The target is an RNA 2',3'-cyclic phosphodiesterase from Chloroflexota: MERIRSFIAIQLPPGVKAELAQLQGRLRPGTEAFVKWVEAEGIHLTLKFLGEVETGRIDGVVAAIAASVPGIGPFHLRLAGLGVFPSLARPRVVWVGVEGEVAKLLGLQRSLEVQLKPLGFPAEARAFTPHLTLGRVRERASAQEQRQLGEMVAATQFGTGSDFEVTSVSLMRSQLTPQGAIYSLISEIGL

The starting binder is a 116-residue nanobody: QVQLVESGGGLVRTGGSLRLSCAASGSDLDFLTFKWYRQAPGLQREWIATIASGGNVAYASSVEGRFTGSRENEETVYLYLNNLEPEDTAVYYCEVLDYDIEESYWGQGTQVTVSS

Predicted structure:
């Protein structure tokens, strides 16, 4: 009966989240009015956004995730790079990228797409671009505010951050509130 | 903010056909995924088709072979309803997914009524 707004993600260790919170702190001054900064505890690496999914279909999604992980095993990533989507002139999202065993990450994501397609989640044409969302620009942000954010991000130095091990894939629930999204775990599947 | 308009619903006889459309509007709408749902009176909303940004389509088993989804462009999709039966009577909704901001949006629905 109920539908769950959900996505599939890699969760981050507390130390990595703390590092990202510090970076958010460097970006936050002057931007809080027009950027919704993600709570550091909720920062994650999204593998696939599912939208609203009927509760009766959730077990099938969990099974698809479980079917996607054989042969991958745990792997290492590290934080690398600070950027925006879609452009510095009109940013909508502020993000941090990843480096390391990216071939394994891409292989996991492709395997997930294969398993999810029969369940009604076909692959997107756009290539998967792994990233960690730090903040989202509010819809009513002015063009001047967007330019200010883009200039700030371009001027902010962030090179290579912490290495971390990816050991599981999580199915997450997203609940929208006036203060932002609240994320909760539905299921976690080991690599 | 993304706005969605479904259209193309109506009254048809058993065995008839309709084309539904879902059009998104708003700023910078690229790489959208569209999902079609229906809700018959007294029943739960049911997923029936997904049309990804590249045009890949997946169907629920209840409609596969009779319904065809297609993408006209990045902002508009169609759902072709063929060989309609009274059990296909429902309000048909679209949901659009914006993966860049991890948000989804719903239309208000379009009524399909299949008479015997």
């Amino acid at each position: 009966m109920e539908r769950i707004r959900s996505f599939i993600a890699i969760q981050l260790p507390p130390g990595v989240k703390a590092e990202l919170a510090q970076l958010q702190g460097r970006l936050r001054p002057g931007t809080e009015a027009f950027v919704k900064w993600v709570e550091a505890e909720g920062i994650h690496l999204t593998l696939k956004f599912l939208g609203e999914v009927e509760t009766g279909r959730i077990d099938g999604v969990v099974a698809a995730i479980a079917a996607s992980v054989p042969g991958i095993g745990p792997f290492h990533l590290r934080l690398a790079g600070l950027g925006v989507f879609p452009s510095l002139a009109r940013p909508r999202v502020v993000w941090v990228g990843v480096e390391g065993e990216v071939a394994k990450l891409l292989g996991l994501q492709r395997s997930l797409e294969v398993q999810l397609k029969p369940l009604g989640f076909p692959a997107e044409a756009r290539a998967f671009t792994p990233h960690l969302t730090l903040g989202r620009v509010r819809e009513r942000a002015s063009a001047q505010e967007q330019r200010q954010l883009g200039e700030m991000v371009a001027a902010t130095q962030f090179g290579t951050g912490s290495d971390f091990e990816v050991t599981s894939v999580s199915l997450m629930r997203s609940q929208l509130t006036p203060q932002g999204a609240i994320y909760s775990l539905i299921s976690e599947i080991g690599l | 903010q993304v706005q969605l308009v479904e259209s193309g619903g109506g009254l048809v006889r058993t065995g008839g056909s309709l084309r539904l459309s879902c059009a998104a509007s708003g700023s910078d709408l690229d790489f959208l995924t569209f999902k079609w749902y229906r809700q018959a009176p007294g029943l739960q909303r049911e997923w029936i088709a997904t049309i990804a940004s590249g045009g890949n389509v997946a169907y629920a088993s209840s409609v596969e072979g009779r319904f065809t989804g297609s993408r006209e462009n990045e902002e508009t999709v169609y759902l072709y309803l063929n060989n309609l039966e009274p059990e296909d009577t429902a309000v048909y909704y679209c949901e659009v997914l914006d993966y860049d901001i991890e948000e989804s949006y719903w239309g208000q629905g379009t009524q399909v009524t299949v008479s015997s």

The site spans target strands carrying Arg5, Phe49, Glu52, Arg92 and Arg136, along with a loop stretch from Gly120 to Arg126. The nanobody meets the strands largely with CDR3 and the loop with CDR2, while CDR1 and the framework add further contacts. Numbering runs sequentially along each chain, without an antibody scheme. Every structure and outcome here is computed, with no binding measurements behind it.

## Leu97Val and Asp100Glu

Does pairing Leu97Val with Asp100Glu improve or worsen binding? It worsens predicted binding greatly. In the starting design, Leu97 rests against the target's Phe49 and Gly51, and Asp100 forms a salt bridge with target Arg126. The mutant has no reliable bound structure, so the effects of the shorter hydrophobe and the longer acid cannot be separated.

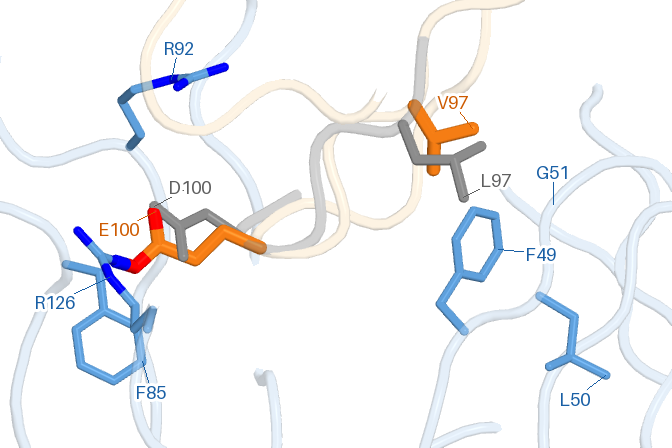
Leu97Val and Asp100Glu near target Phe49, Gly51 and Arg126, with old side chains gray, new ones orange and target residues blue. Here and below, any dashes link polar atoms that lie close in one sampled model; a bond that most other predictions lack is treated as absent in the text.

## Thr50Leu and Leu97Tyr

Is Thr50Leu with Leu97Tyr deleterious? Yes, severely so in the prediction. The binder's Thr50 hydrogen-bonds to the backbone of target Gly120 and lies against Pro122. Leucine's side chain cannot make that bond, and tyrosine adds bulk at 97. Either could explain why the mutant finds no convincing placement.

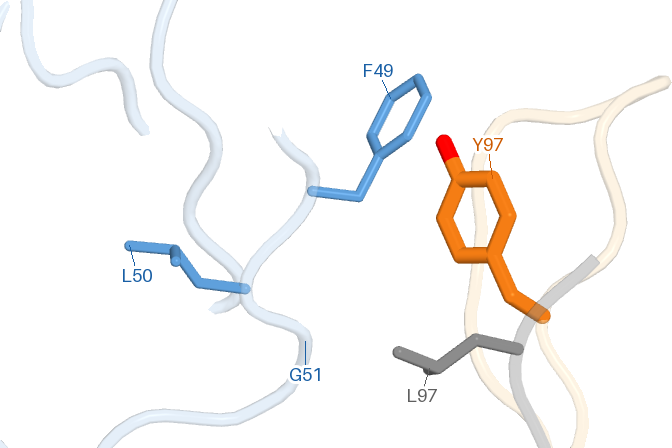
Leu97Tyr beside target Phe49, Leu50 and Gly51.

## Tyr99Gln

Does the Tyr99Gln mutant gain or lose affinity? It is predicted to gain, and becomes the current lead. Tyrosine touches and hydrogen-bonds to both Phe49 and Glu124 of the target, while glutamine keeps only the Glu124 interactions. A slimmer, flexible polar side chain may fit more comfortably, but the contacts alone do not explain the gain.

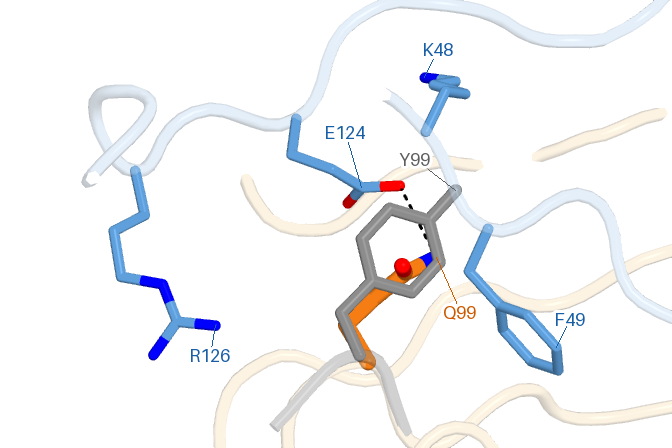
Tyr99Gln with target Phe49 and Glu124.

## Leu97Arg and Ile101Ala

Do Leu97Arg and Ile101Ala leave the target bound more firmly? No, the expected grip is far weaker, and no dependable complex emerges. In the current lead, Leu97 sits against target Gly51 and Ile101 against target Arg92. Putting a charge into one nonpolar contact and trimming the other could both be costly.

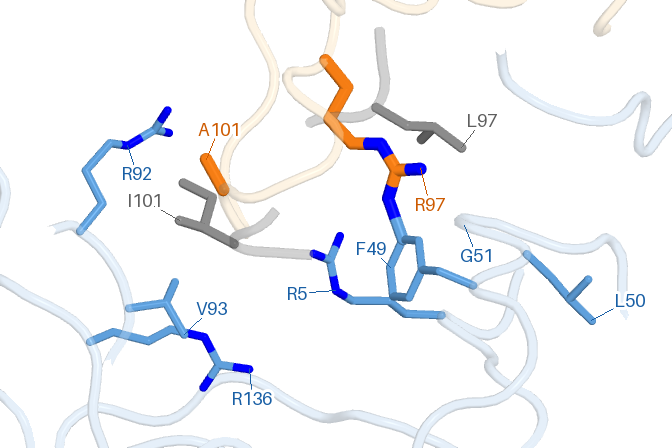
Leu97Arg and Ile101Ala among target Phe49, Gly51, Arg92 and Arg136.

## Asp98Arg

Does Asp98Arg strengthen or weaken binding to the target? Neither; it is predicted to be neutral, and aspartate stays. The salt bridge to target Arg92 disappears, and the new arginine only grazes target Phe49. Meanwhile the binder's Gln99 picks up a hydrogen bond to the Phe49 backbone. That may compensate, or the salt bridge may be worth little.

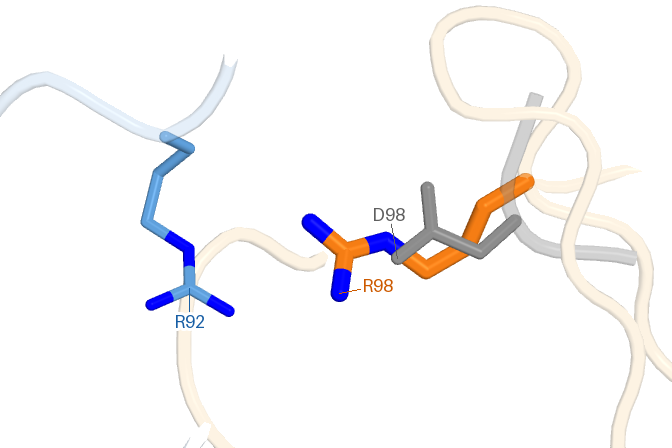
Asp98Arg next to target Arg92.

## Phe31Tyr

Is Phe31Tyr harmful? No, its computed effect is neutral, and it is not kept. Either ring lies against target Arg126, a common pairing of aromatic and arginine side chains. The added hydroxyl finds no new partner on the target.

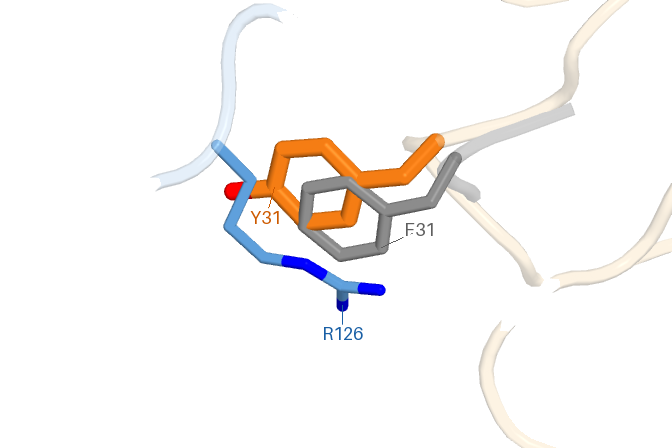
Phe31Tyr alongside target Arg126.

## Ile101Gln

Does Ile101Gln gain or lose affinity against the current lead? Neither; predicted affinity is conserved, and isoleucine remains. Glutamine preserves the packing against target Arg92 and the main-chain hydrogen bond to target Arg136. It also bonds to the Arg92 backbone and leans on Arg136. Elsewhere, binder Ser27 gains a bond to target Glu139, while binder Gln99 loses its packing against target Glu124. Added contacts need not add up to an advantage.

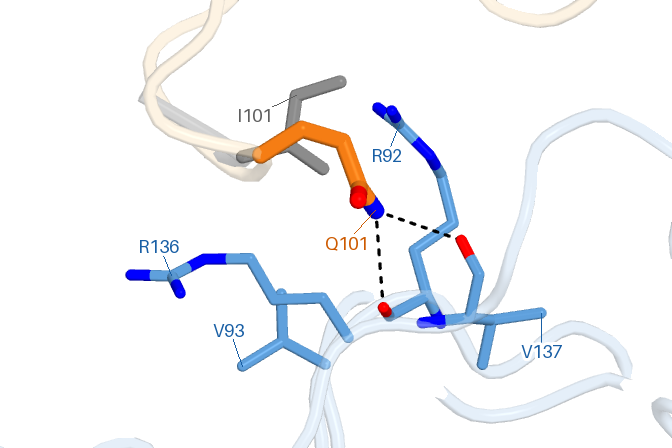
Ile101Gln with target Arg92, Val93 and Arg136.

## Ser53Asn

Does the Ser53Asn mutant hold the target more firmly? No, about as firmly in the model, so serine stays. Asparagine trades hydrogen bonding with target Glu124 for packing, and keeps the backbone link to target Ala125. Binder Ala52 slips off Glu124, while binder Gln99 gains packing and a hydrogen bond at target Phe49. These shifts appear to balance.

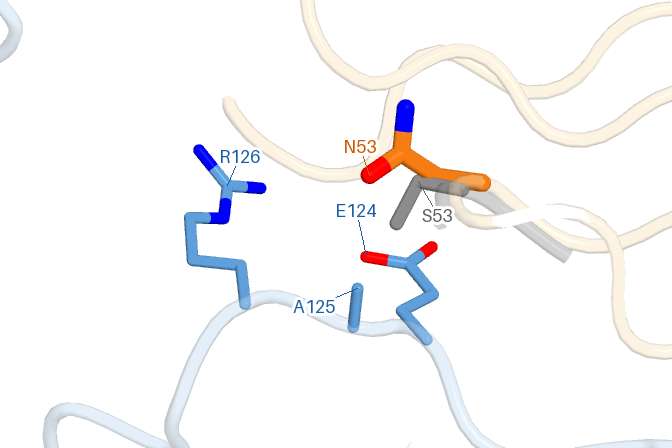
Ser53Asn beside target Glu124, Ala125 and Arg126.

## Ala52Met and Asp98Glu

Do Ala52Met and Asp98Glu together improve or worsen binding? They are predicted to worsen it sharply, leaving no trustworthy bound arrangement. The binder's small Ala52 nestles against target Pro122 and Glu124, and its Asp98 pairs with target Arg92. Since position 98 tolerates even arginine, crowding by methionine is the likelier cause, though this pair cannot establish that.

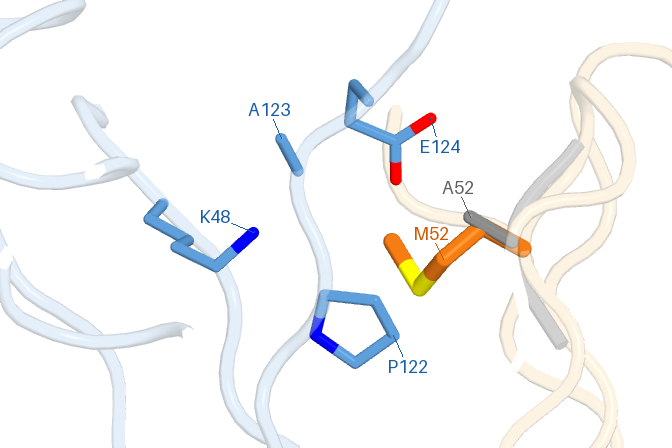
Ala52Met near target Pro122, Ala123 and Glu124.

## Ala52Lys

Is Ala52Lys deleterious to binding? Yes, the predicted damage is large. Lysine might seem a natural partner for target Glu124, yet the mutant cannot be placed with confidence. Alanine's methyl group sits directly against the target's Pro122 and Glu124, so there is probably too little room for a long side chain.

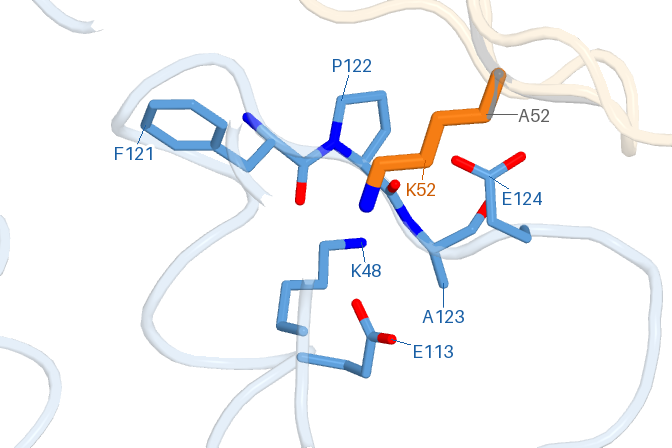
Ala52Lys laid onto the earlier design's pose, with target Lys48, Pro122 and Glu124.

## Ala58Val

Does affinity rise or fall with Ala58Val? It rises in the prediction, and Val58 joins Gln99 in the current lead. Alanine touches target Gly120 and Pro122; valine keeps both and reaches Lys117 and Pro118 in the adjoining helix. Its extra methyl groups plausibly fill spare space. Farther away, binder Gln44 and Gln99 gain packing against target Glu2 and Phe49 respectively, and binder Trp106 gains a hydrogen bond to target Glu52.

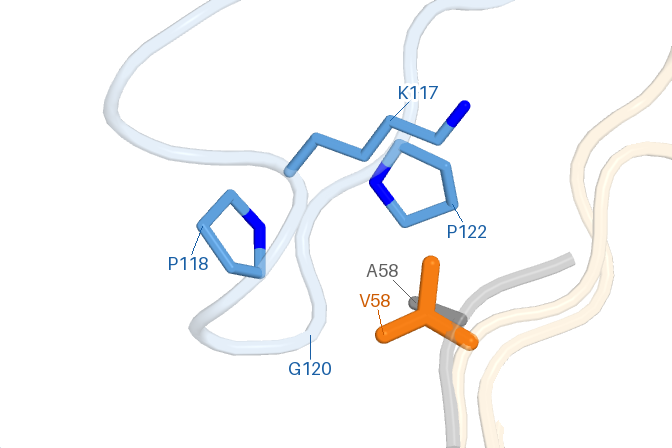
Ala58Val with target Lys117, Pro118, Gly120 and Pro122.

## Asp100Leu

Is the target bound more firmly after Asp100Leu? No, it is expected to be held about as firmly, and the current lead stands. Aspartate's salt bridge to target Arg126 gives way to leucine packing against target Phe85, Arg92 and Val93. This looks like an even trade of a charge pair for nonpolar contact.

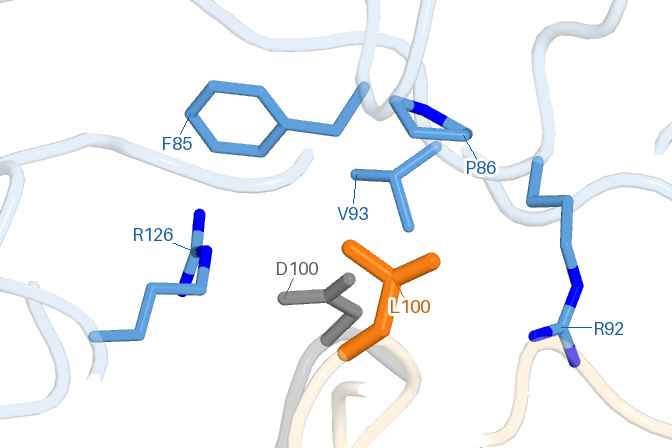
Asp100Leu among target Phe85, Arg92, Val93 and Arg126.

## Leu97Phe

Does Leu97Phe help or hurt binding? It hurts predicted binding badly, and no reliable complex forms in the model. Leucine fits against target Phe49 and Gly51, where the glycine lets a neighbor come close to the strand's backbone. Phenylalanine is also hydrophobic, so the trouble is probably its larger, rigid shape.

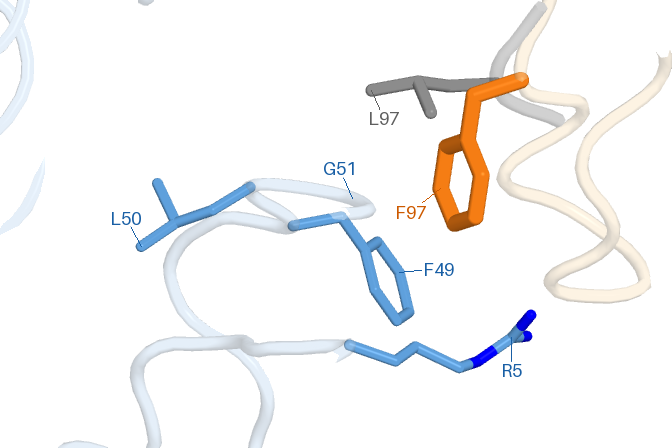
Leu97Phe near target Phe49, Leu50 and Gly51.

## Glu95Ser and Asp98Ile

Is combining Glu95Ser with Asp98Ile detrimental? Yes, the computed loss is large. Ser95 lacks glutamate's hydrogen bond to the backbone of target Glu52, and Ile98 gives up the salt bridge to target Arg92, merely brushing Phe49. The binder's Lys35 and Tyr37 also lose their bonds to the Glu52 backbone, and its Asp28 comes off Arg92. Since Asp98Arg sheds the same salt bridge harmlessly, the disruption around Glu52 is the stronger suspect, although neither swap is tested alone.

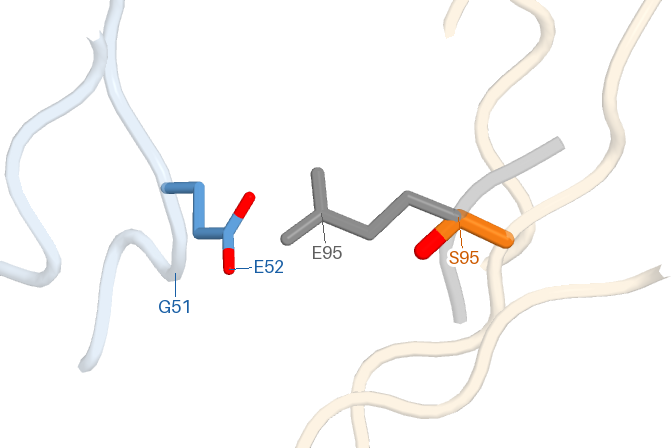
Glu95Ser beside target Gly51 and Glu52.

## Gly54Asp and Glu103Gln

Does the mutant with Gly54Asp and Glu103Gln gain or lose affinity? It is predicted to lose a great deal. Binder Asp54 settles against target Ala125, which glycine hardly reaches, and position 103 only skims target Arg5, Phe49 and Leu176 either way. Elsewhere, binder Lys35 and Trp106 lose hydrogen bonds to target Glu52. Those losses may matter, but the local contacts do not explain them.

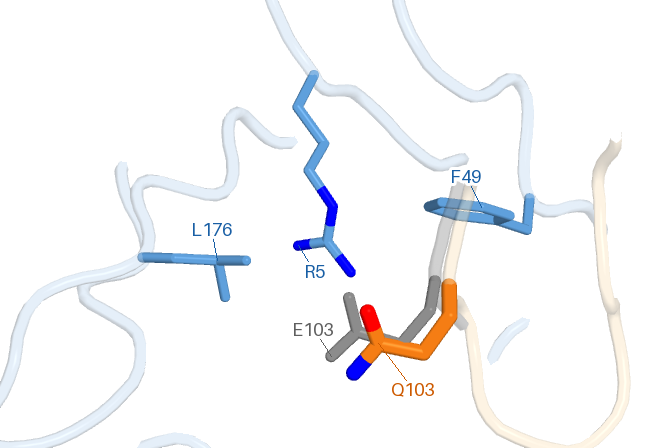
Glu103Gln with target Arg5, Phe49 and Leu176.

## Leu97Ser

Does Leu97Ser give a firmer hold than the current lead? No, the predicted hold is much weaker, with no credible bound structure. Small, polar serine probably cannot replace leucine's cover over target Phe49 and Gly51. Taken with Leu97Phe, this suggests that the position needs both hydrophobicity and a particular size, which also fits the paired mutants carrying valine, tyrosine and arginine.

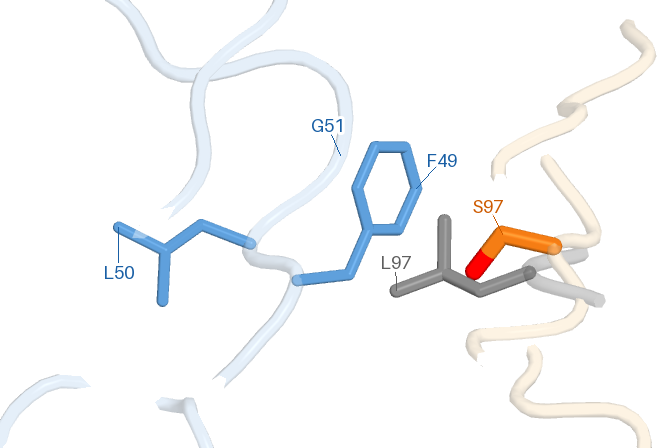
Leu97Ser next to target Phe49, Leu50 and Gly51.

## Asp100Leu and Ser104Asn

Does Asp100Leu with Ser104Asn improve or worsen binding? It improves predicted binding greatly, and both swaps enter the current lead. Leu100 again exchanges the salt bridge to target Arg126 for packing against Phe85, Arg92 and Val93. Binder Ser104 scarcely meets target Phe49 and Glu52, whereas asparagine hydrogen-bonds to target Arg5 and Glu52. Its amide can both accept and donate, which suits a base and an acid. Binder Gln99 loses its packing against Phe49.

Because Asp100Leu alone is neutral on the same background, Ser104Asn appears to make the difference, though it may need Leu100 to do so.

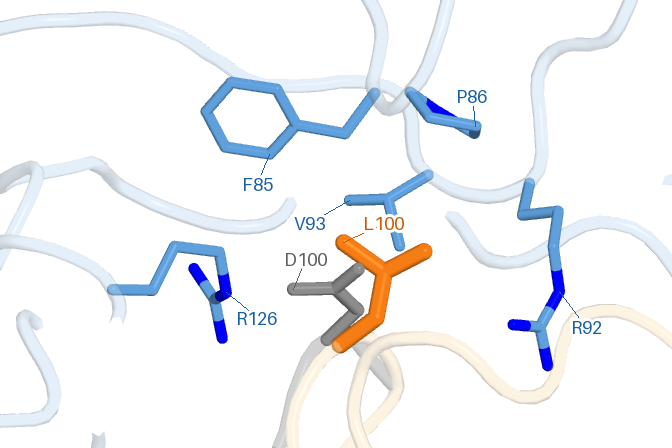
Asp100Leu with target Phe85, Pro86, Arg92, Val93 and Arg126.

## Gly54Leu and Glu102Ser

Is Gly54Leu with Glu102Ser deleterious? Yes, heavily so by prediction. Binder Glu102 forms a salt bridge with target Arg136 and both touches and hydrogen-bonds to target Thr46. Serine loses these, keeping only the main-chain bond to target Arg5 and contact with Phe49. Binder Leu54 meets target Ala125. The binder's Gln99 and Leu100 gain contacts, while its Gln1, Asp28 and Thr33 lose some. Removing the acid is a plausible cause, but both mutants that replace binder Gly54 fare poorly, so glycine's backbone freedom may matter too.

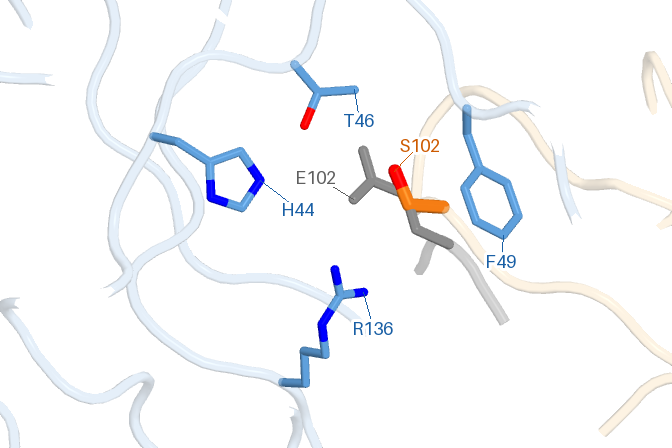
Glu102Ser among target His44, Thr46, Phe49 and Arg136.

## The resulting nanobody

The best design overall carries Ala58Val, Tyr99Gln, Asp100Leu and Ser104Asn. Its interface is modelled with confidence, and it is predicted to bind far better than the starting nanobody.

Its sequence is: QVQLVESGGGLVRTGGSLRLSCAASGSDLDFLTFKWYRQAPGLQREWIATIASGGNVVYASSVEGRFTGSRENEETVYLYLNNLEPEDTAVYYCEVLDQLIEENYWGQGTQVTVSS

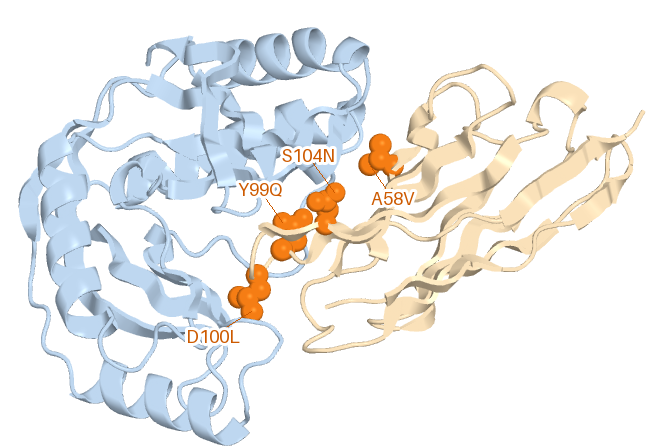
The whole final complex, with the target pale blue, the binder pale orange and the side chains that differ from the start as orange spheres.

## What this target wants

The predictions favor nonpolar side chains sized closely to the surface. On the binder, that means leucine at 97 over target Phe49 and Gly51, a small alanine at 52 against target Pro122 and Glu124, and valine at 58 reaching target Lys117 and Pro118.

They also favor a polar network along the target's strands. Binder Lys35, Tyr37 and Glu95 bond to the backbone of target Glu52, and an asparagine at 104 links that residue with target Arg5. Binder Glu102 supplies an acid for target Arg136 and Thr46, and at 99 glutamine is preferred to tyrosine beside target Glu124.

There is more latitude at binder positions 31, 53, 98, 100 and 101, where the single swaps tried are neutral, even those that remove a salt bridge. Leu100 is still worth keeping alongside Asn104, since the predicted gain comes with both present. The clearest things to avoid are replacing Leu97 and putting a long side chain at binder position 52. Changes to binder Thr50, Gly54, Glu95, Glu102 and Glu103 also look risky, though that evidence comes only from paired swaps.